The site on this tautomerase poses a problem of mixed chemistry: its helices present a run of acidic side chains, a few basic ones, and a nonpolar patch where glycines leave the backbone exposed. An antibody Fv has to accommodate all three at once. Every structure and binding outcome here is computed, and none has been measured.

Target: MSKVSFRCTMQEGQIDEATRERLADGLRQVTKGVLGESPDDIPVSFSDIPSGFGFRGGEPSTTSLVNGSIVGGVTQDVREELMRGICDMWMEISGCTVDELVVSARDA

Starting Fv: VH: QVQLVQSGAELKKPGASVKLSCKASGYTFTSYYMSWVKQATGQGLEWIGEIVPSSGRTYYNEKFKGRATLTADKSTSTAYMELRSLRSEDSAVYFCARSRYFLLPDIWGTGTTVTVSS VL: DIQMTQSPSSLSASVGDRVTITCKASDHVFFLFAWYQQKPGQAPRLLISGYNKLQTGVPSRFSGSGTGKDYTLTISSLQPEDFATYYCQQGNYWPRTFGGGTKVEIK

HC and LC denote the heavy and light chains, each numbered sequentially. At the start, HC Tyr33, Arg57 and Tyr59 converge on target Glu81, and HC CDR3 lies across the helices. HC Arg100 and LC Ser49 and Lys53 meet target Glu92. Each variant is built on the working design, the best so far, and compared with it.

Predicted binding after HC Val52Leu/LC Leu32Ile deteriorates. The CDR2 valine packs against target Glu81, whereas the CDR1 leucine has no steady contact. The variant cannot be placed reliably; crowding near Glu81 is plausible, but either substitution could be responsible.

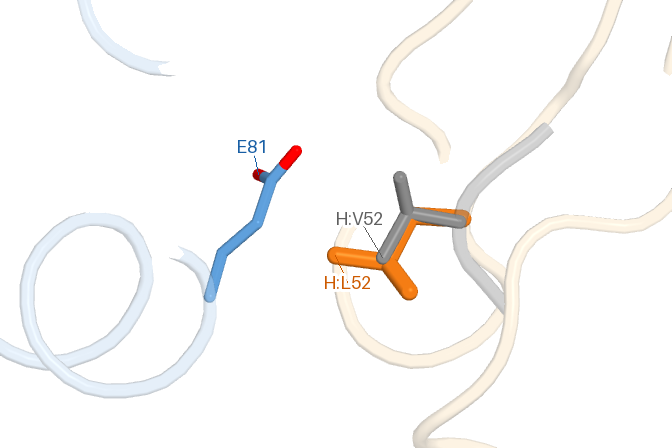
HC Val52Leu overlaid on the earlier pose near target Glu81, with the old side chain gray, the new one orange and target residues blue. These views use one predicted model apiece and draw its polar contacts as dashes; the text follows the consensus of the predictions, so the two can differ.

There is reason to expect that LC Phe30Gly makes binding much stronger. The CDR1 phenylalanine only grazes target Asp25, and the glycine only grazes Gln29, but LC Phe31 and Asn92 now pack against that glutamine. Removing an underused ring probably lets its neighbors settle closer. This becomes the working design.

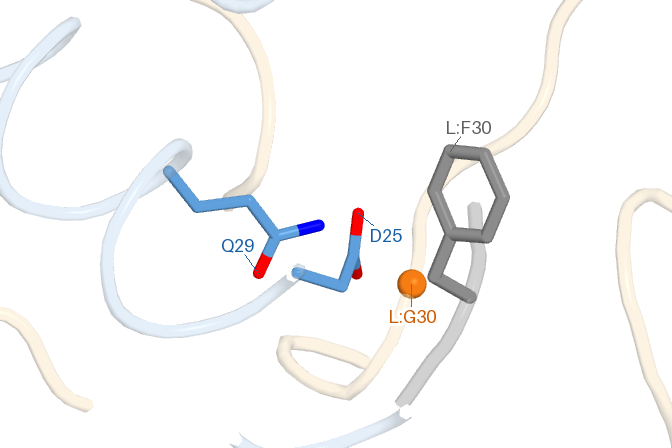
LC Phe30Gly with target Asp25 and Gln29.

For HC Phe102Trp/Leu103Trp, the bottom line is much poorer predicted binding. In CDR3, the phenylalanine covers target Gln29, Val30 and Gly33, and the leucine rests on Asp88 and Glu92. No convincing complex emerges, perhaps because two adjacent indoles are too bulky.

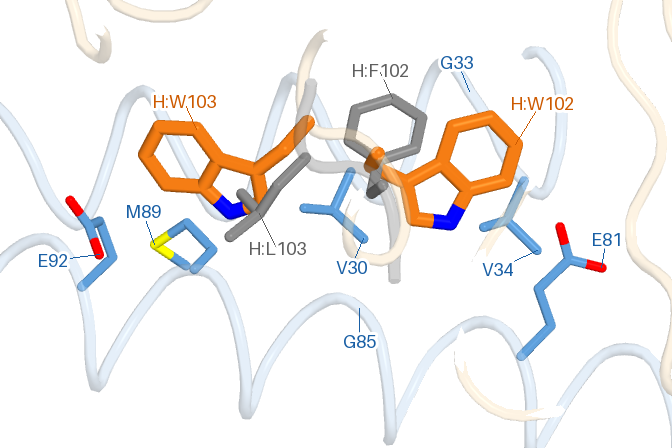
HC Phe102Trp/Leu103Trp with target Val30, Gly33, Val34, Glu81, Gly85, Met89 and Glu92.

Relative to the working design, HC Ser31Asn/LC Trp94Arg seems to favor complex formation in the model. The CDR1 serine has no steady partner, while asparagine hydrogen-bonds to target Arg84. In LC CDR3, arginine turns a glancing contact with target Gly33 into a hydrogen bond to its backbone. Either bond could outweigh the packing lost by HC Arg57 and Phe102, and both substitutions are kept.

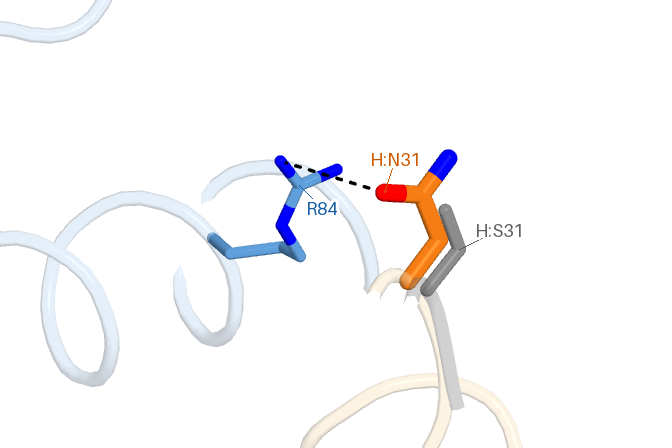
HC Ser31Asn with target Arg84.

HC Tyr101Phe is predicted to be binding-neutral. Both CDR3 rings pack on target Glu81 and Arg84, and the backbone hydrogen bond to Asp88 persists. The hydroxyl appears dispensable, but without a gain the tyrosine stays.

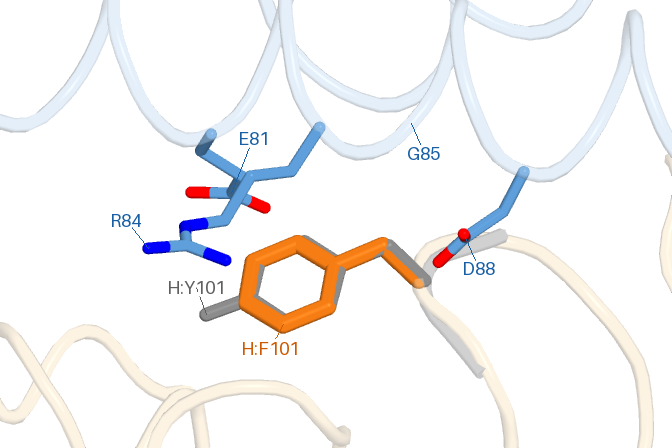
HC Tyr101Phe with target Glu81, Arg84, Gly85 and Asp88.

Modelling HC Ser55Asp suggests much poorer binding. This CDR2 serine sits against target Asp77, and with aspartate the binding geometry becomes uncertain. Repulsion between neighboring carboxylates is the likely cause.

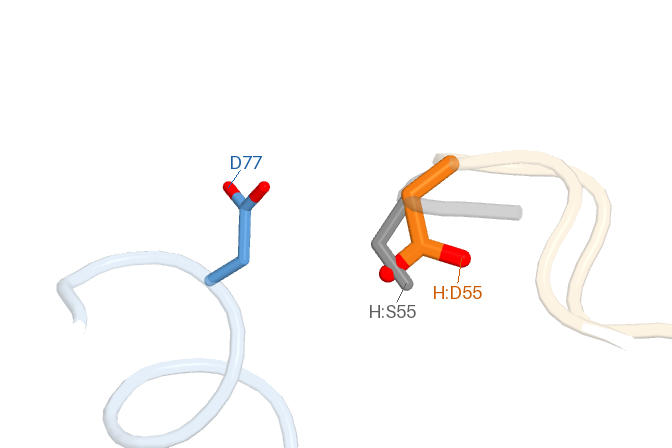
HC Ser55Asp with target Asp77.

Computed binding after HC Asn31Glu/Ser55Gly deteriorates. Glutamate gives up the hydrogen bond to target Arg84 and merely brushes it and Asp88, so the opposite charges yield no salt bridge. Glycine loses most of the contact with target Asp77. HC Arg57 also trades its bond to the target Val34 backbone for packing on Glu81.

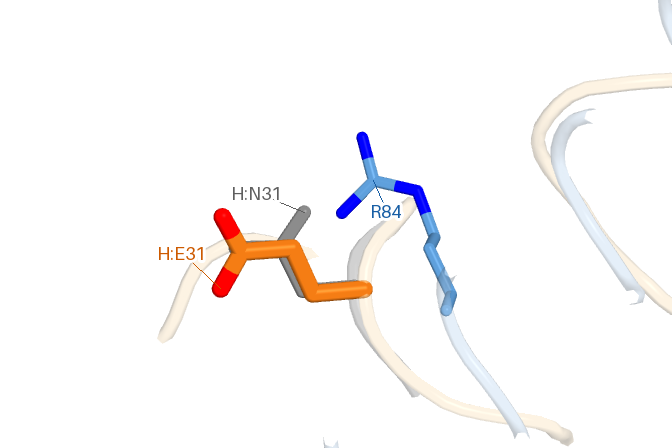
HC Asn31Glu with target Arg84.

We can expect HC Asn31Tyr/Arg57Phe to make binding much weaker. Besides replacing the asparagine bonded to target Arg84, it removes a CDR2 arginine that salt-bridges Glu81, bonds to the Val34 backbone and packs on Val78. No dependable pose remains. Phenylalanine cannot supply those polar interactions, though the tyrosine may share the blame.

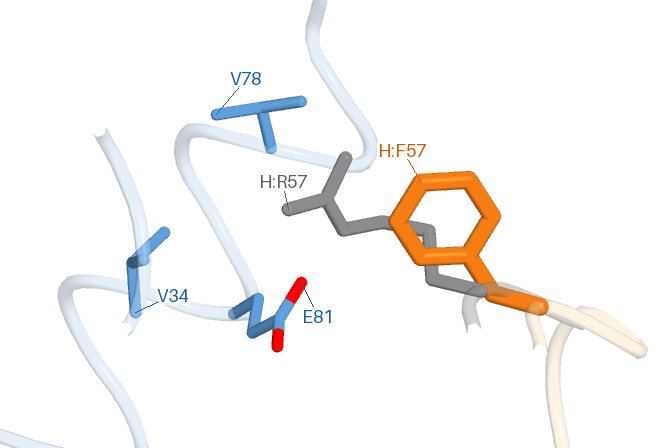
HC Arg57Phe with target Val34, Val78 and Glu81.

The prediction for HC Val52Lys comes down to much poorer binding. Valine packs on target Glu81, and although lysine offers a complementary charge, the Fv no longer docks consistently. Together with the leucine variant, this suggests little room for a longer side chain.

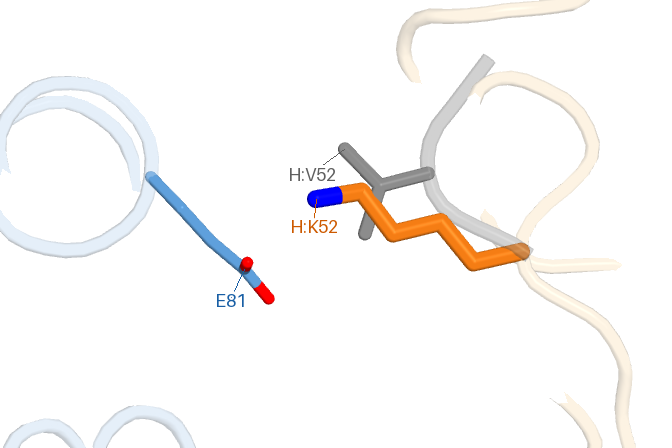
HC Val52Lys with target Glu81.

HC Leu103Glu/LC Arg94Tyr seems to strongly disfavor the modelled complex, whose arrangement is left unresolved. Glutamate replaces a leucine lying against target Asp88 and Glu92, which would bring three acids together. Tyrosine removes the arginine bonded to the target Gly33 backbone, and the two effects cannot be separated.

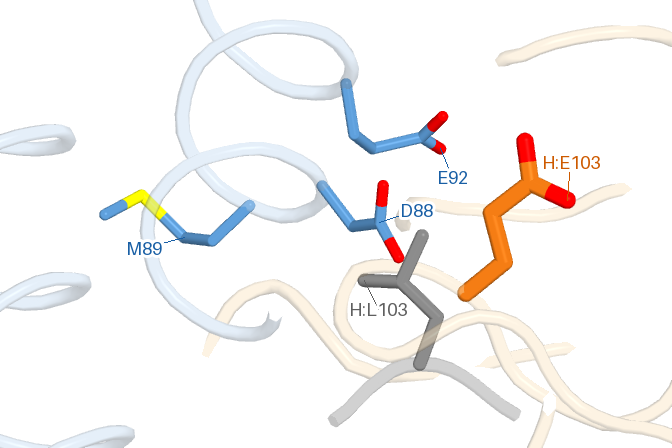
HC Leu103Glu overlaid on the earlier pose, with target Asp88, Met89 and Glu92.

HC Tyr101Met/Phe102Trp is a predicted loss for binding. Methionine keeps the packing on target Arg84 and the backbone bond to Asp88, but lets go of Glu81. Tryptophan still covers target Gln29 and Val30 and adds Gly33. The missing ring at HC 101 may be the cost, although the indole is never tested alone.

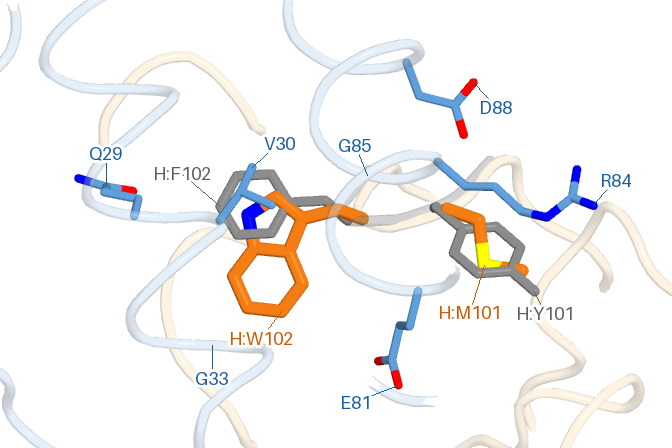
HC Tyr101Met/Phe102Trp with target Gln29, Val30, Gly33, Glu81, Arg84, Gly85 and Asp88.

Calculations on HC Tyr33Trp suggest much poorer binding. The CDR1 tyrosine both packs against target Glu81 and hydrogen-bonds to it, while tryptophan yields no trustworthy placement. A wider ring with a differently positioned donor presumably fits this crowded spot badly.

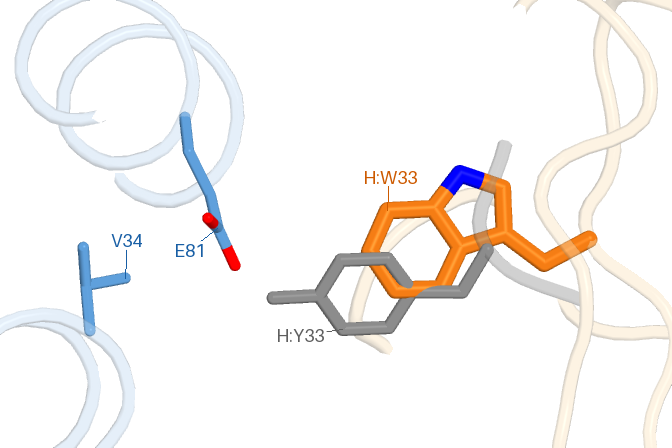
HC Tyr33Trp with target Val34 and Glu81.

Predicted binding after HC Arg100Thr/LC Lys53Trp deteriorates sharply. In the working design, the CDR3 arginine packs on target Asp88 and the CDR2 lysine lightly touches Glu92. The variant finds no well-defined orientation, possibly because it strips two positive charges from beside these acids, or because the indole is too large.

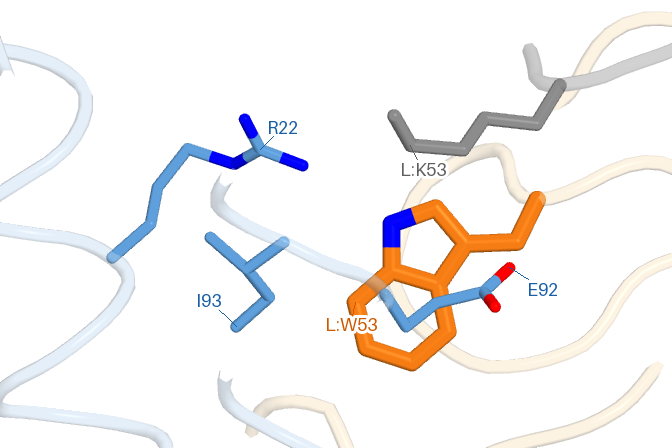
LC Lys53Trp with target Arg22, Glu92 and Ile93.

There is reason to expect that HC Arg57Lys makes binding much weaker. Lysine preserves the salt bridge to target Glu81 and the bond to the Val34 backbone, but packing on Val78 disappears, as does that of HC Val52 on Glu81. These changes hardly explain so large a drop; the broad, flat guanidinium may matter beyond its charge.

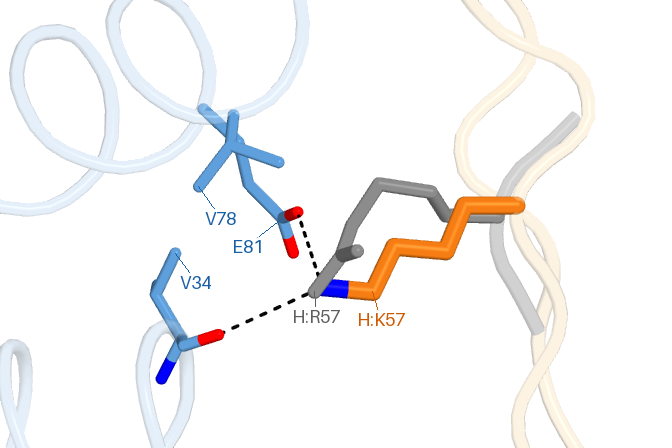
HC Arg57Lys with target Val34, Val78 and Glu81.

On LC Asn52Asp, the computed verdict is improved binding. The CDR2 asparagine has no steady contact, and aspartate just reaches target Arg22. LC His28 now packs on and hydrogen-bonds to target Asp25, and HC Phe102 regains Gly33, while HC CDR2 sheds some packing on Val78 and Glu81. Attraction toward the arginine may shift the Fv slightly. The aspartate joins the working design.

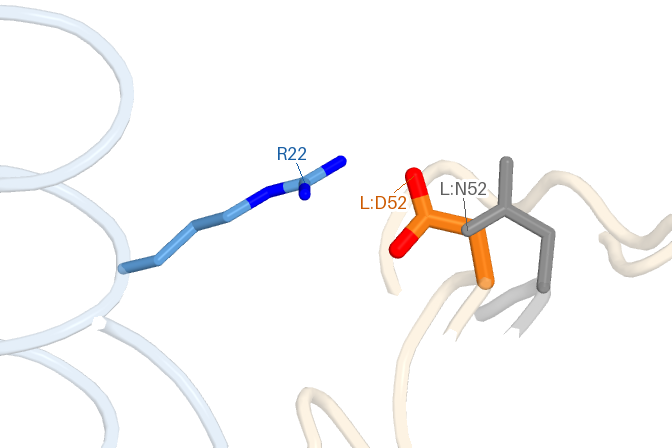
LC Asn52Asp with target Arg22.

HC Arg100His seems to disfavor complex formation in the prediction. Arginine by now forms a salt bridge with target Glu92, whereas histidine, shorter and mostly neutral, retains only the packing on Asp88. LC His28 also loses its hold on target Asp25, and LC Val29 its backbone bond to Gln29, suggesting that the effect spreads across the interface.

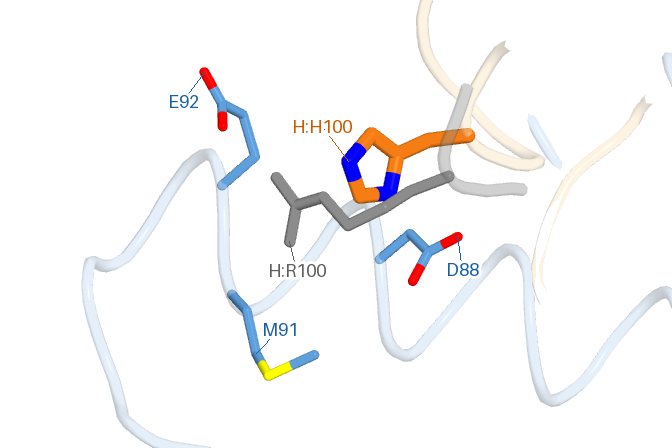
HC Arg100His with target Asp88, Met91 and Glu92.

HC Ser55Tyr/LC Lys53Asn is a predicted gain for binding. Where serine touches only target Asp77, tyrosine also packs on Glu81 and hydrogen-bonds to Glu80. Asparagine exchanges the lysine's salt bridge with target Glu92 for hydrogen bonds to both its side chain and backbone. HC Thr30 gains a backbone bond to target Arg84, while LC Asn92 loses a bond to Lys32. Neutral donors appear to suit these acids, although neither substitution can be credited alone. Both are kept.

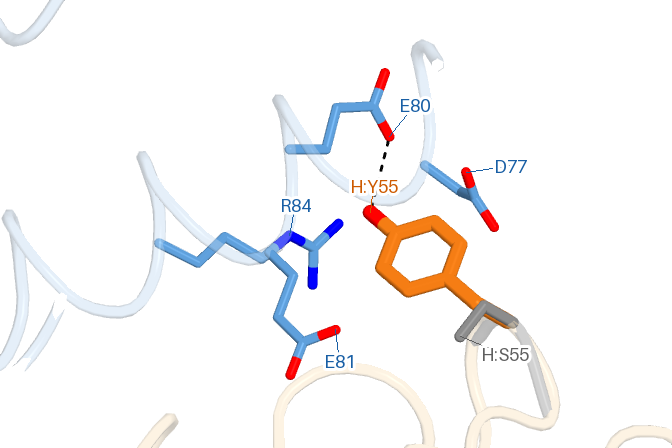
HC Ser55Tyr with target Asp77, Glu80, Glu81 and Arg84.

The best design overall therefore carries HC Ser31Asn/Ser55Tyr and LC Phe30Gly/Asn52Asp/Lys53Asn/Trp94Arg. Its interface is modelled with confidence, and it is predicted to bind far better than the starting Fv.

Final Fv: VH: QVQLVQSGAELKKPGASVKLSCKASGYTFTNYYMSWVKQATGQGLEWIGEIVPSYGRTYYNEKFKGRATLTADKSTSTAYMELRSLRSEDSAVYFCARSRYFLLPDIWGTGTTVTVSS VL: DIQMTQSPSSLSASVGDRVTITCKASDHVGFLFAWYQQKPGQAPRLLISGYDNLQTGVPSRFSGSGTGKDYTLTISSLQPEDFATYYCQQGNYRPRTFGGGTKVEIK

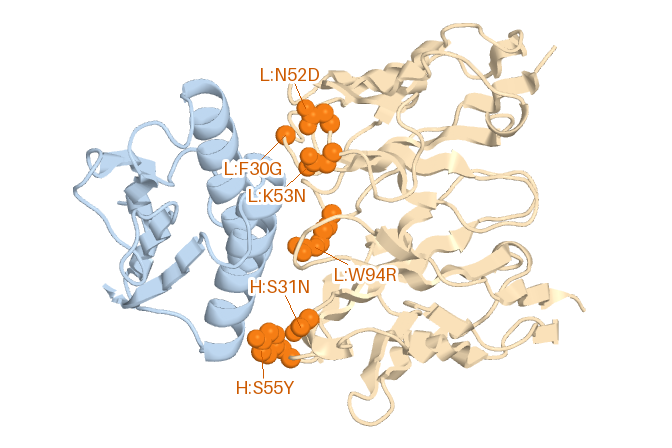
The final complex, with the target pale blue, the binder pale orange and side chains that differ from the start as orange spheres.

The predictions favor a binder that surrounds the target's acids with well-fitted donors. Around target Glu81, that means tyrosines at HC 33 and 59, arginine rather than lysine at HC 57, a compact valine at HC 52 and an aromatic ring at HC 101. Target Asp88 and Glu92 suit arginine at HC 100 and leucine at HC 103. Tyrosine at HC 55 with asparagine at LC 53 is favored as a pair, as is asparagine at HC 31 with arginine at LC 94.

Over the nonpolar patch around target Val30, the models place phenylalanines at HC 102 and LC 31, helped by a minimal residue at LC 30. An added acid is favored at LC 52, near target Arg22. They argue against carboxylates facing target Asp77, Asp88 or Glu92, longer side chains at HC 52, and tryptophan in place of residues that already fit.